# Side-chain swaps in an antibody Fv against a Bradyrhizobium cupin

The target was a cupin domain-containing protein from an unclassified Bradyrhizobium: MQQAVRDSSRIYEVERRSYYAARPGFRIAEMQISPTQCVPWHHHNEVQDTFYVISGKIRVTTRDPDEEVCLSVGQTYAVRPGRPHRVTNAGDSSAVFLVLQGLGDYDFVGLS

The starting Fv, numbered sequentially along each chain, was: VH: QVQLQHSGGGLEQPGGSLRISCAASGFTVSSYYMSWVRQAPGKGLQWVSTISPSGSSTHYADSVRGRFTVSRDTSKNMVYLQMNSLRVEDTALYYCVKEYDYDSFWGQGTLVTVSS VL: DIQMTQSPATLSVSPGETVTLSCRASQSVLGFYAWYRHKAGQAPMILVSGLASHLSGAPARFSGSGYGTEFTLTITSLQSEDFAVYYCLQEGDNYDTFGQGTKVEVK

Every structure described here, and every gain, loss or lack of change, was computed rather than measured.

## Mutant 1

The swaps were VH E99→H and VL A52→V. VH E99 had formed salt bridges with target R6 and R10, while VL A52 only grazed target P24 and D105.

The calculation favored the pair, which became the running best. VH H99 hydrogen-bonded to target R10 and lay against it, and VL V52 reached target R6. Elsewhere, VL D96 lost its bridge to target R6, and VL F32 left target D7. Better packing around the arginines may have outweighed the lost charge pairs.

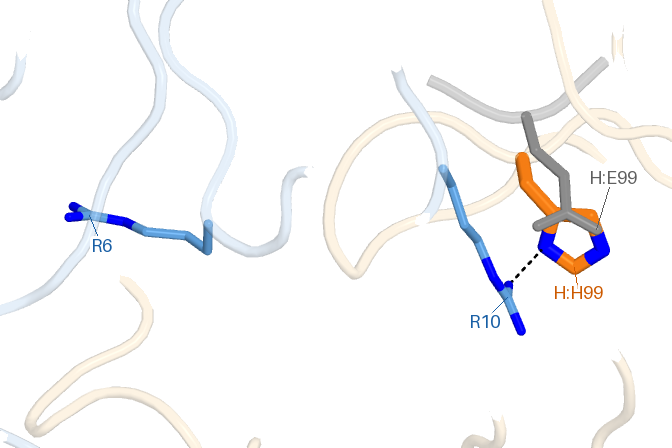
VH E99→H, with the old side chain in gray, the new one in orange, and target R6 and R10 in blue. Dashes in these pictures mark polar contacts in a single prediction; the description keeps to bonds found in a majority of the models.

## Mutant 2

VH S52→T came with VL F32→L. The serine had hydrogen-bonded to target E13, and the phenylalanine had rested on target Y19 and A22.

This mutant was favored, and both swaps were carried forward. Each new residue kept its predecessor's contacts, and VL D93 gained a hydrogen bond to the backbone of target R17. The smaller leucine perhaps let VL settle differently, though either swap could have been responsible.

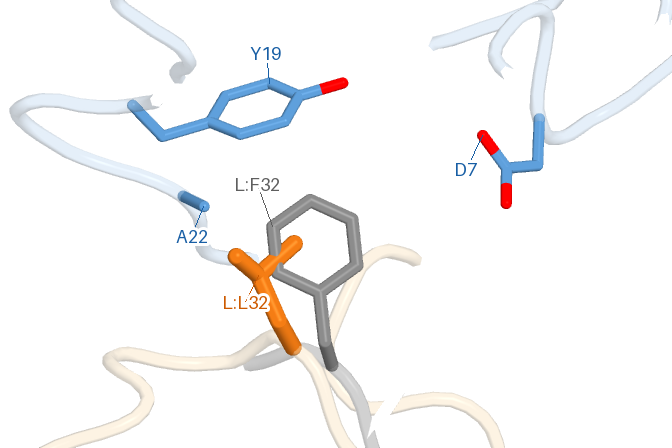
VL F32→L beside target D7, Y19 and A22.

## Mutant 3

VL L30→I and G31→I changed neighbors in CDR-L1. The leucine had covered target Y19, A21 and A22, and the glycine had shared a main-chain hydrogen bond with that same A22.

The calculation strongly disfavored this combination. No reliable pose emerged, so the contacts offered no explanation, but adjacent β-branched residues might have crowded the close approach of the backbones.

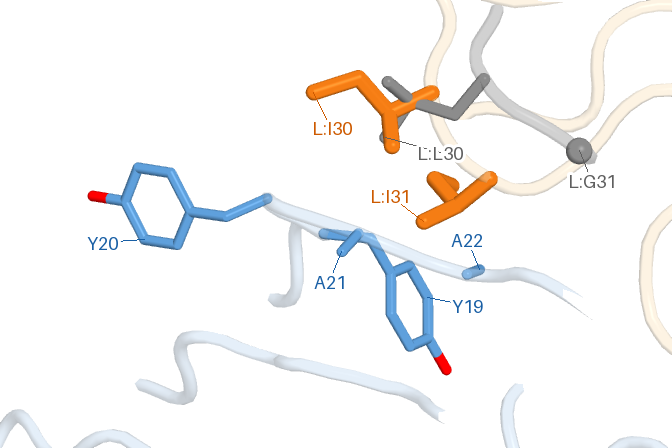
VL L30→I and G31→I with target Y19, Y20, A21 and A22.

## Mutant 4

VH S54→T was paired with VL L30→N. VH S54 had held target E13 through both backbone and hydroxyl, and VL L30 had lain across target Y19, A21 and A22.

The pair was heavily disfavored. The threonine preserved the serine's hydrogen bonds, but the asparagine traded the leucine's packing for a hydrogen bond to the backbone of target Y19. VH H99 also stopped packing against target R10. Lost nonpolar contact seemed the likeliest cost.

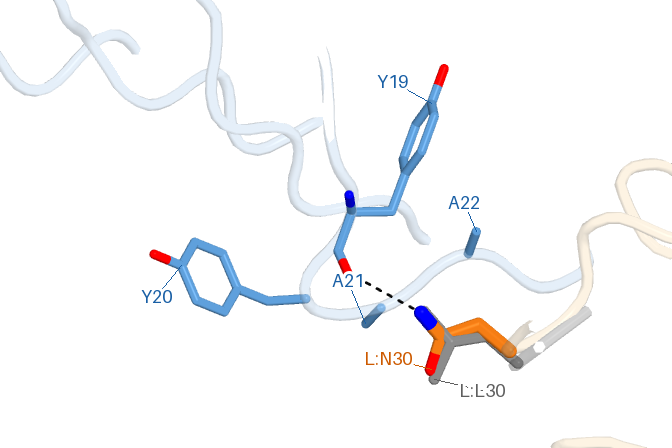
VL L30→N near target Y19, Y20, A21 and A22.

## Mutant 5

Here the swaps were VH Y33→L and VL L32→G. The CDR-H1 tyrosine had leaned on target R10, and the CDR-L1 leucine on target Y19 and A22.

The calculation disfavored them by a wide margin, and the Fv could not be placed with confidence. Removing an aromatic ring and an entire side chain plausibly took away support from both patches at once.

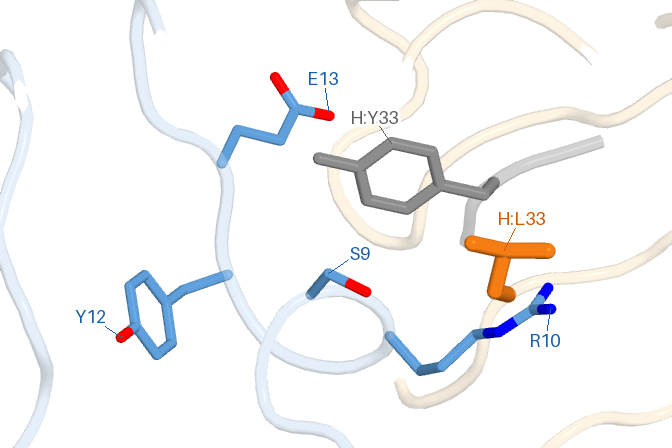
VH Y33→L with target S9, R10, Y12 and E13.

## Mutant 6

This mutant combined VH S54→R and D101→L. The serine had hydrogen-bonded to target E13. The aspartate, in CDR-H3, had touched target V5 and hydrogen-bonded to the target backbone at R6 and D7.

It was strongly disfavored and gave no trustworthy pose. A leucine side chain cannot accept hydrogen bonds, and arginine may have been too long for the serine's place, despite the nearby negative charge.

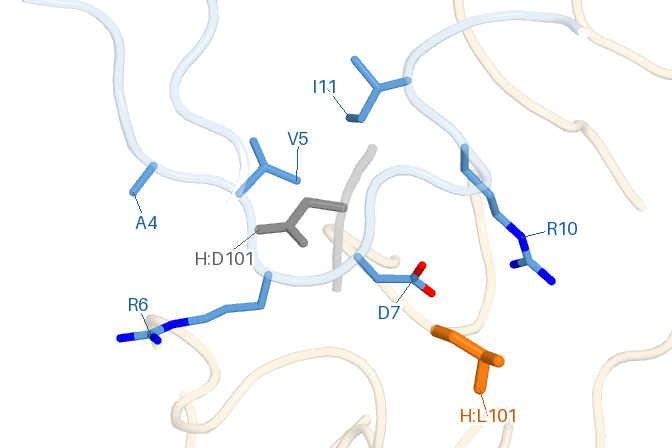
VH D101→L, laid onto the earlier design's pose, with target V5, R6, D7 and R10.

## Mutant 7

VH H99→W accompanied VL L32→I. The histidine had packed against and hydrogen-bonded to target R10, while the leucine had contacted target Y19 and A22.

The calculation disfavored the result. Tryptophan kept the packing without the hydrogen bond, and isoleucine held only target Y19. CDR-L1 rearranged, gaining hydrogen bonds to target A22 and R23 as VL L30 exchanged target Y19 and A21 for Y20. These gains apparently fell short of the losses.

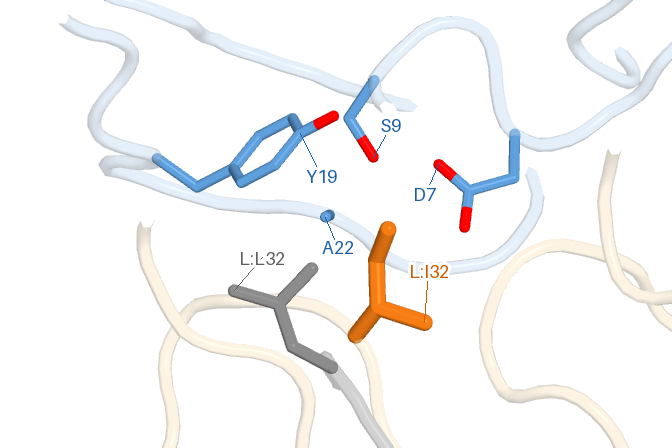
VL L32→I among target D7, S9, Y19 and A22.

## Mutant 8

The swaps were VH Y102→G and VL G31→L. In the running best, the tyrosine lay against target R6 and D7 and hydrogen-bonded to the former's backbone, while the glycine paired with the main chain of target A22.

This pair was sharply disfavored, and its pose remained uncertain. Either a gap beside CDR-H3 or added bulk in CDR-L1 could have accounted for that.

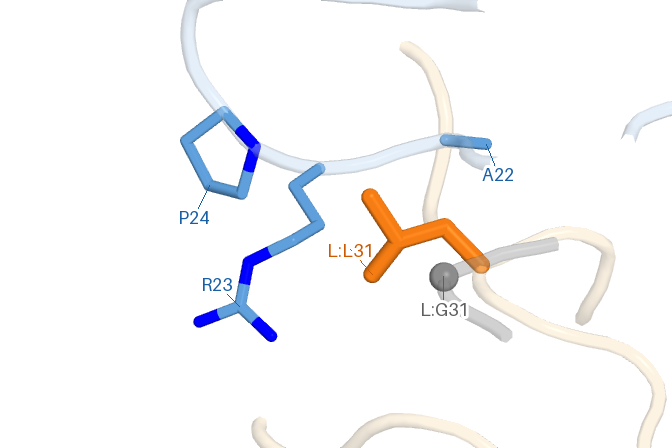
VL G31→L next to target A22, R23 and P24.

## Mutant 9

VH P53→Y was tried with VL V52→L. The proline had just brushed target E13, and the valine had sat against target R6.

The calculation strongly disfavored the mutant and found no dependable placement for it. Both side chains had grown, so crowding was possible, as was a change in CDR-H2 shape without its proline.

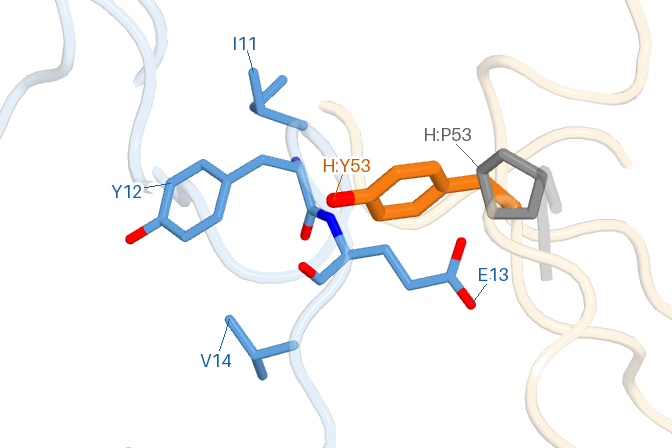
VH P53→Y, superposed on the earlier design's pose, with target I11, Y12, E13 and V14.

## Mutant 10

VH Y33→F, S57→R and D103→Y came together with VL G92→Y. VH Y33 had packed against target R10, which VL G92 only skimmed. Neither VH S57 nor VH D103 had a consistent target partner.

Favored by the calculation, this set became the running best. VH R57 lay along target E15 and hydrogen-bonded to its backbone, while VH F33 stayed on target R10. VH Y103 found no regular partner, and VL Y92 scarcely reached target Y19. VL L51 gained contact with target D7, and VL D93 lost its bond to target R17. The new arginine offered the most visible explanation, although it was not tested alone.

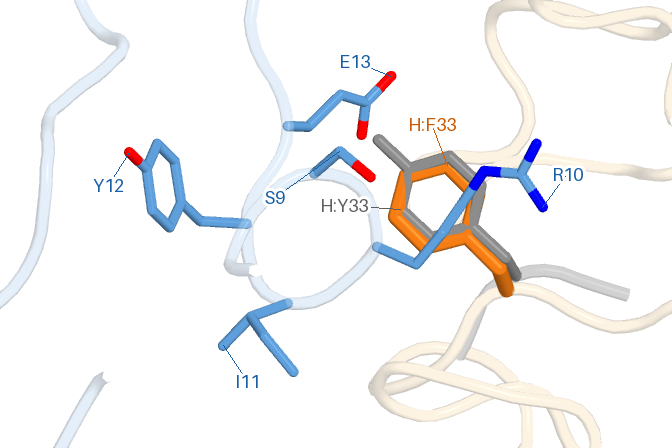
VH Y33→F alongside target S9 through E13.

## Mutant 11

VL H54→G and S56→G both fell in CDR-L2. The histidine had made glancing contact with target D105, and the serine had no persistent partner.

The calculation was essentially indifferent, so the running best stood. Both glycines remained at the fringe near target R6, and VH H99 lost its hydrogen bond to target R10. The deleted side chains probably contributed little.

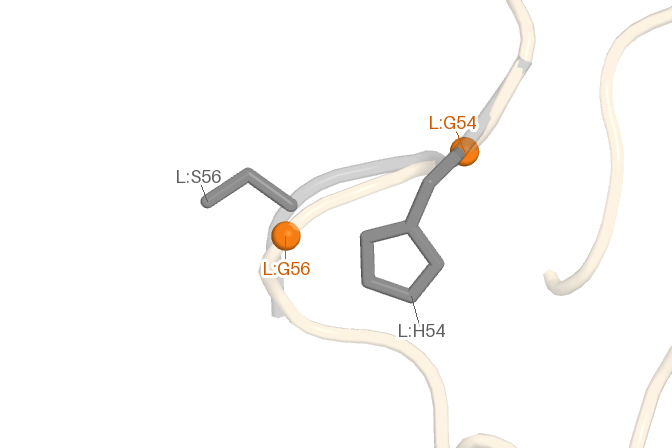
VL H54→G and S56→G, with no target residue close enough to be drawn.

## Mutant 12

This mutant carried VH P53→G and R57→Q with VL L51→V and D96→E. On the target, the proline had touched E13, the arginine E15, and the leucine D7 and A22, while the aspartate had formed a salt bridge with R10.

The set was disfavored. VL E96 kept the bridge, but VH G53 nearly lost target E13 and VL V51 lost target D7. VH Q57 bonded to the backbone of target V14 instead of E15, and VH Y100 came off target I11. Several small packing losses may have added up.

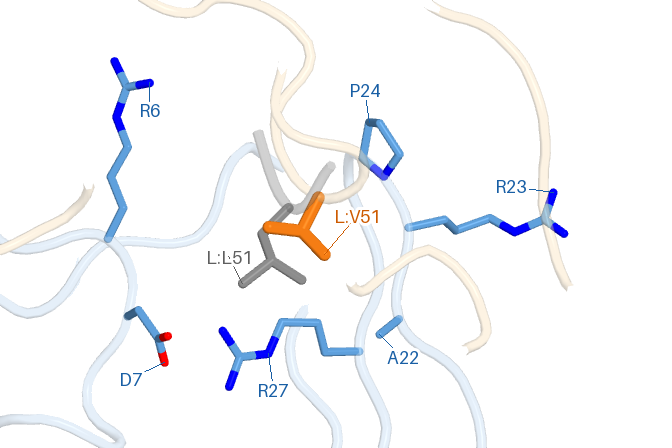
VL L51→V with target R6, D7, A22 and R23.

## Mutant 13

VH P53→R was combined with VL L32→V. The proline had rested against target E13, and the leucine had spanned target Y19 and A22.

The calculation disfavored these swaps. VH R53 gained hydrogen bonds to target I11 and E13, and VL E91 formed a salt bridge with target R10. However, valine at VL 32 missed target A22, as isoleucine had. That gap, or the loss of proline's rigidity, may have outweighed the new polar contacts.

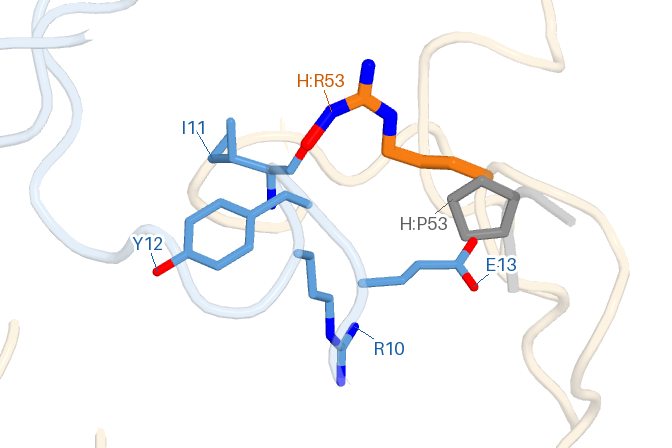
VH P53→R beside target R10, I11, Y12 and E13.

## Mutant 14

The swaps were VH R57→S and D101→N. The arginine had engaged target E15. The aspartate had packed against target V5 and R6 and bonded to the target backbone at R6 and D7, close to the latter's negative charge.

The pair was disfavored. Serine let go of target E15, while asparagine kept target V5 and the bond to R6 but lost the bond to D7. Relieving the like-charge pairing apparently did not repay these losses.

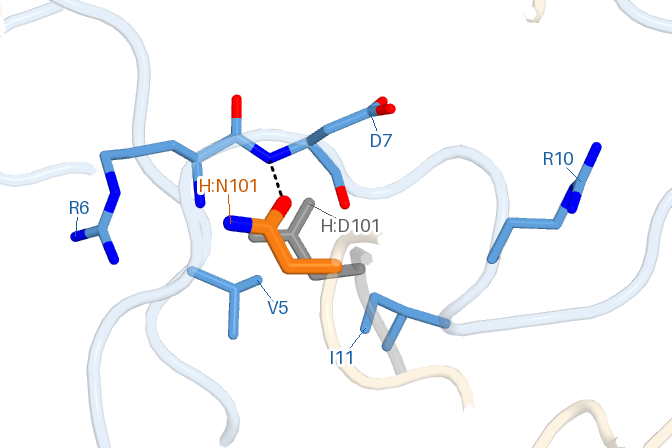
VH D101→N with target V5, R6, D7, R10 and I11.

## Mutant 15

VH Y102→F went with VL G31→S. By now the tyrosine only grazed target R6, whereas the glycine still made its main-chain bond to target A22.

The calculation disfavored this mutant. The serine kept that bond and added others to the target backbone at A22 and R23, and the phenylalanine settled against target R6. VL L51 slipped off target A22, but the contacts did not clearly explain the decline.

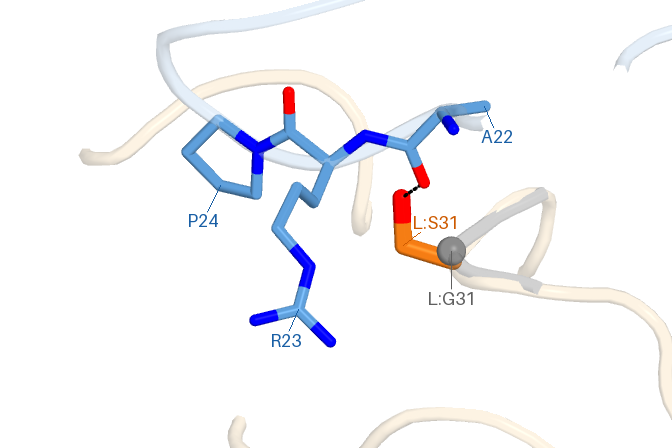
VL G31→S near target A22, R23 and P24.

## Mutant 16

VH Y100→I was paired with VL L30→M. The tyrosine had hydrogen-bonded to target Q2 and lain against target V5 and I11, and the leucine had covered target Y19, A21 and A22.

The mutant was strongly disfavored. Methionine extended its coverage to target Y20, but isoleucine retained only target I11, and VH H99 lost its hydrogen bond to target R10. The missing tyrosine looked the likelier cause, though the swaps were never separated.

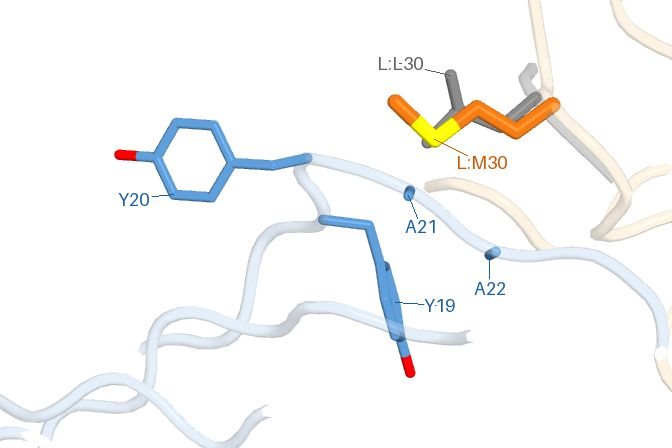
VL L30→M against target Y19, Y20, A21 and A22.

## The resulting design and what the predictions favored

The overall best was mutant 10, with VH Y33→F, S52→T, S57→R, E99→H and D103→Y, and VL F32→L, A52→V and G92→Y. The calculation strongly favored it over the start, with moderate confidence in its interface.

Its sequence was: VH: QVQLQHSGGGLEQPGGSLRISCAASGFTVSSYFMSWVRQAPGKGLQWVSTITPSGSRTHYADSVRGRFTVSRDTSKNMVYLQMNSLRVEDTALYYCVKHYDYYSFWGQGTLVTVSS VL: DIQMTQSPATLSVSPGETVTLSCRASQSVLGLYAWYRHKAGQAPMILVSGLVSHLSGAPARFSGSGYGTEFTLTITSLQSEDFAVYYCLQEYDNYDTFGQGTKVEVK

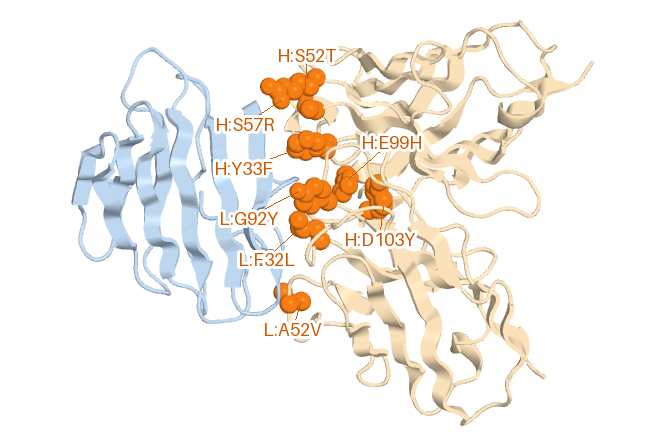
The whole final complex, with the target in pale blue, the binder in pale orange, and side chains that differ from the start as orange spheres.

Because swaps always came in groups, the preference at each position was an inference. Along target Y19 to A22, the predictions favored leucines at VL 30 and 32 around a glycine at VL 31, combining nonpolar cover with backbone pairing. VL L51 and V52 extended that packing to target D7 and R6.

At target R10, they favored an aromatic ring at VH 33 and histidine at VH 99, while VL D96 and E91 supplied countercharges for target R10 and R6. The target's N-terminal stretch was best served by the ring and hydroxyl of VH Y100 and the backbone-binding carboxylate of VH D101. Around target E13, the preferred arrangement was small hydroxyl residues (VH T52, S54 and S56) with proline at VH 53, and a long arginine at VH 57 reaching target E15.

The predictions disfavored mutants that gave VL 31 a side chain, put glycine or a β-branched residue at VL 32, enlarged VH S54, or replaced VL L30 or VH P53, R57, Y100 or D101. Extra hydrogen bonds did not rescue mutants that gave up packing on target Y19 to A22.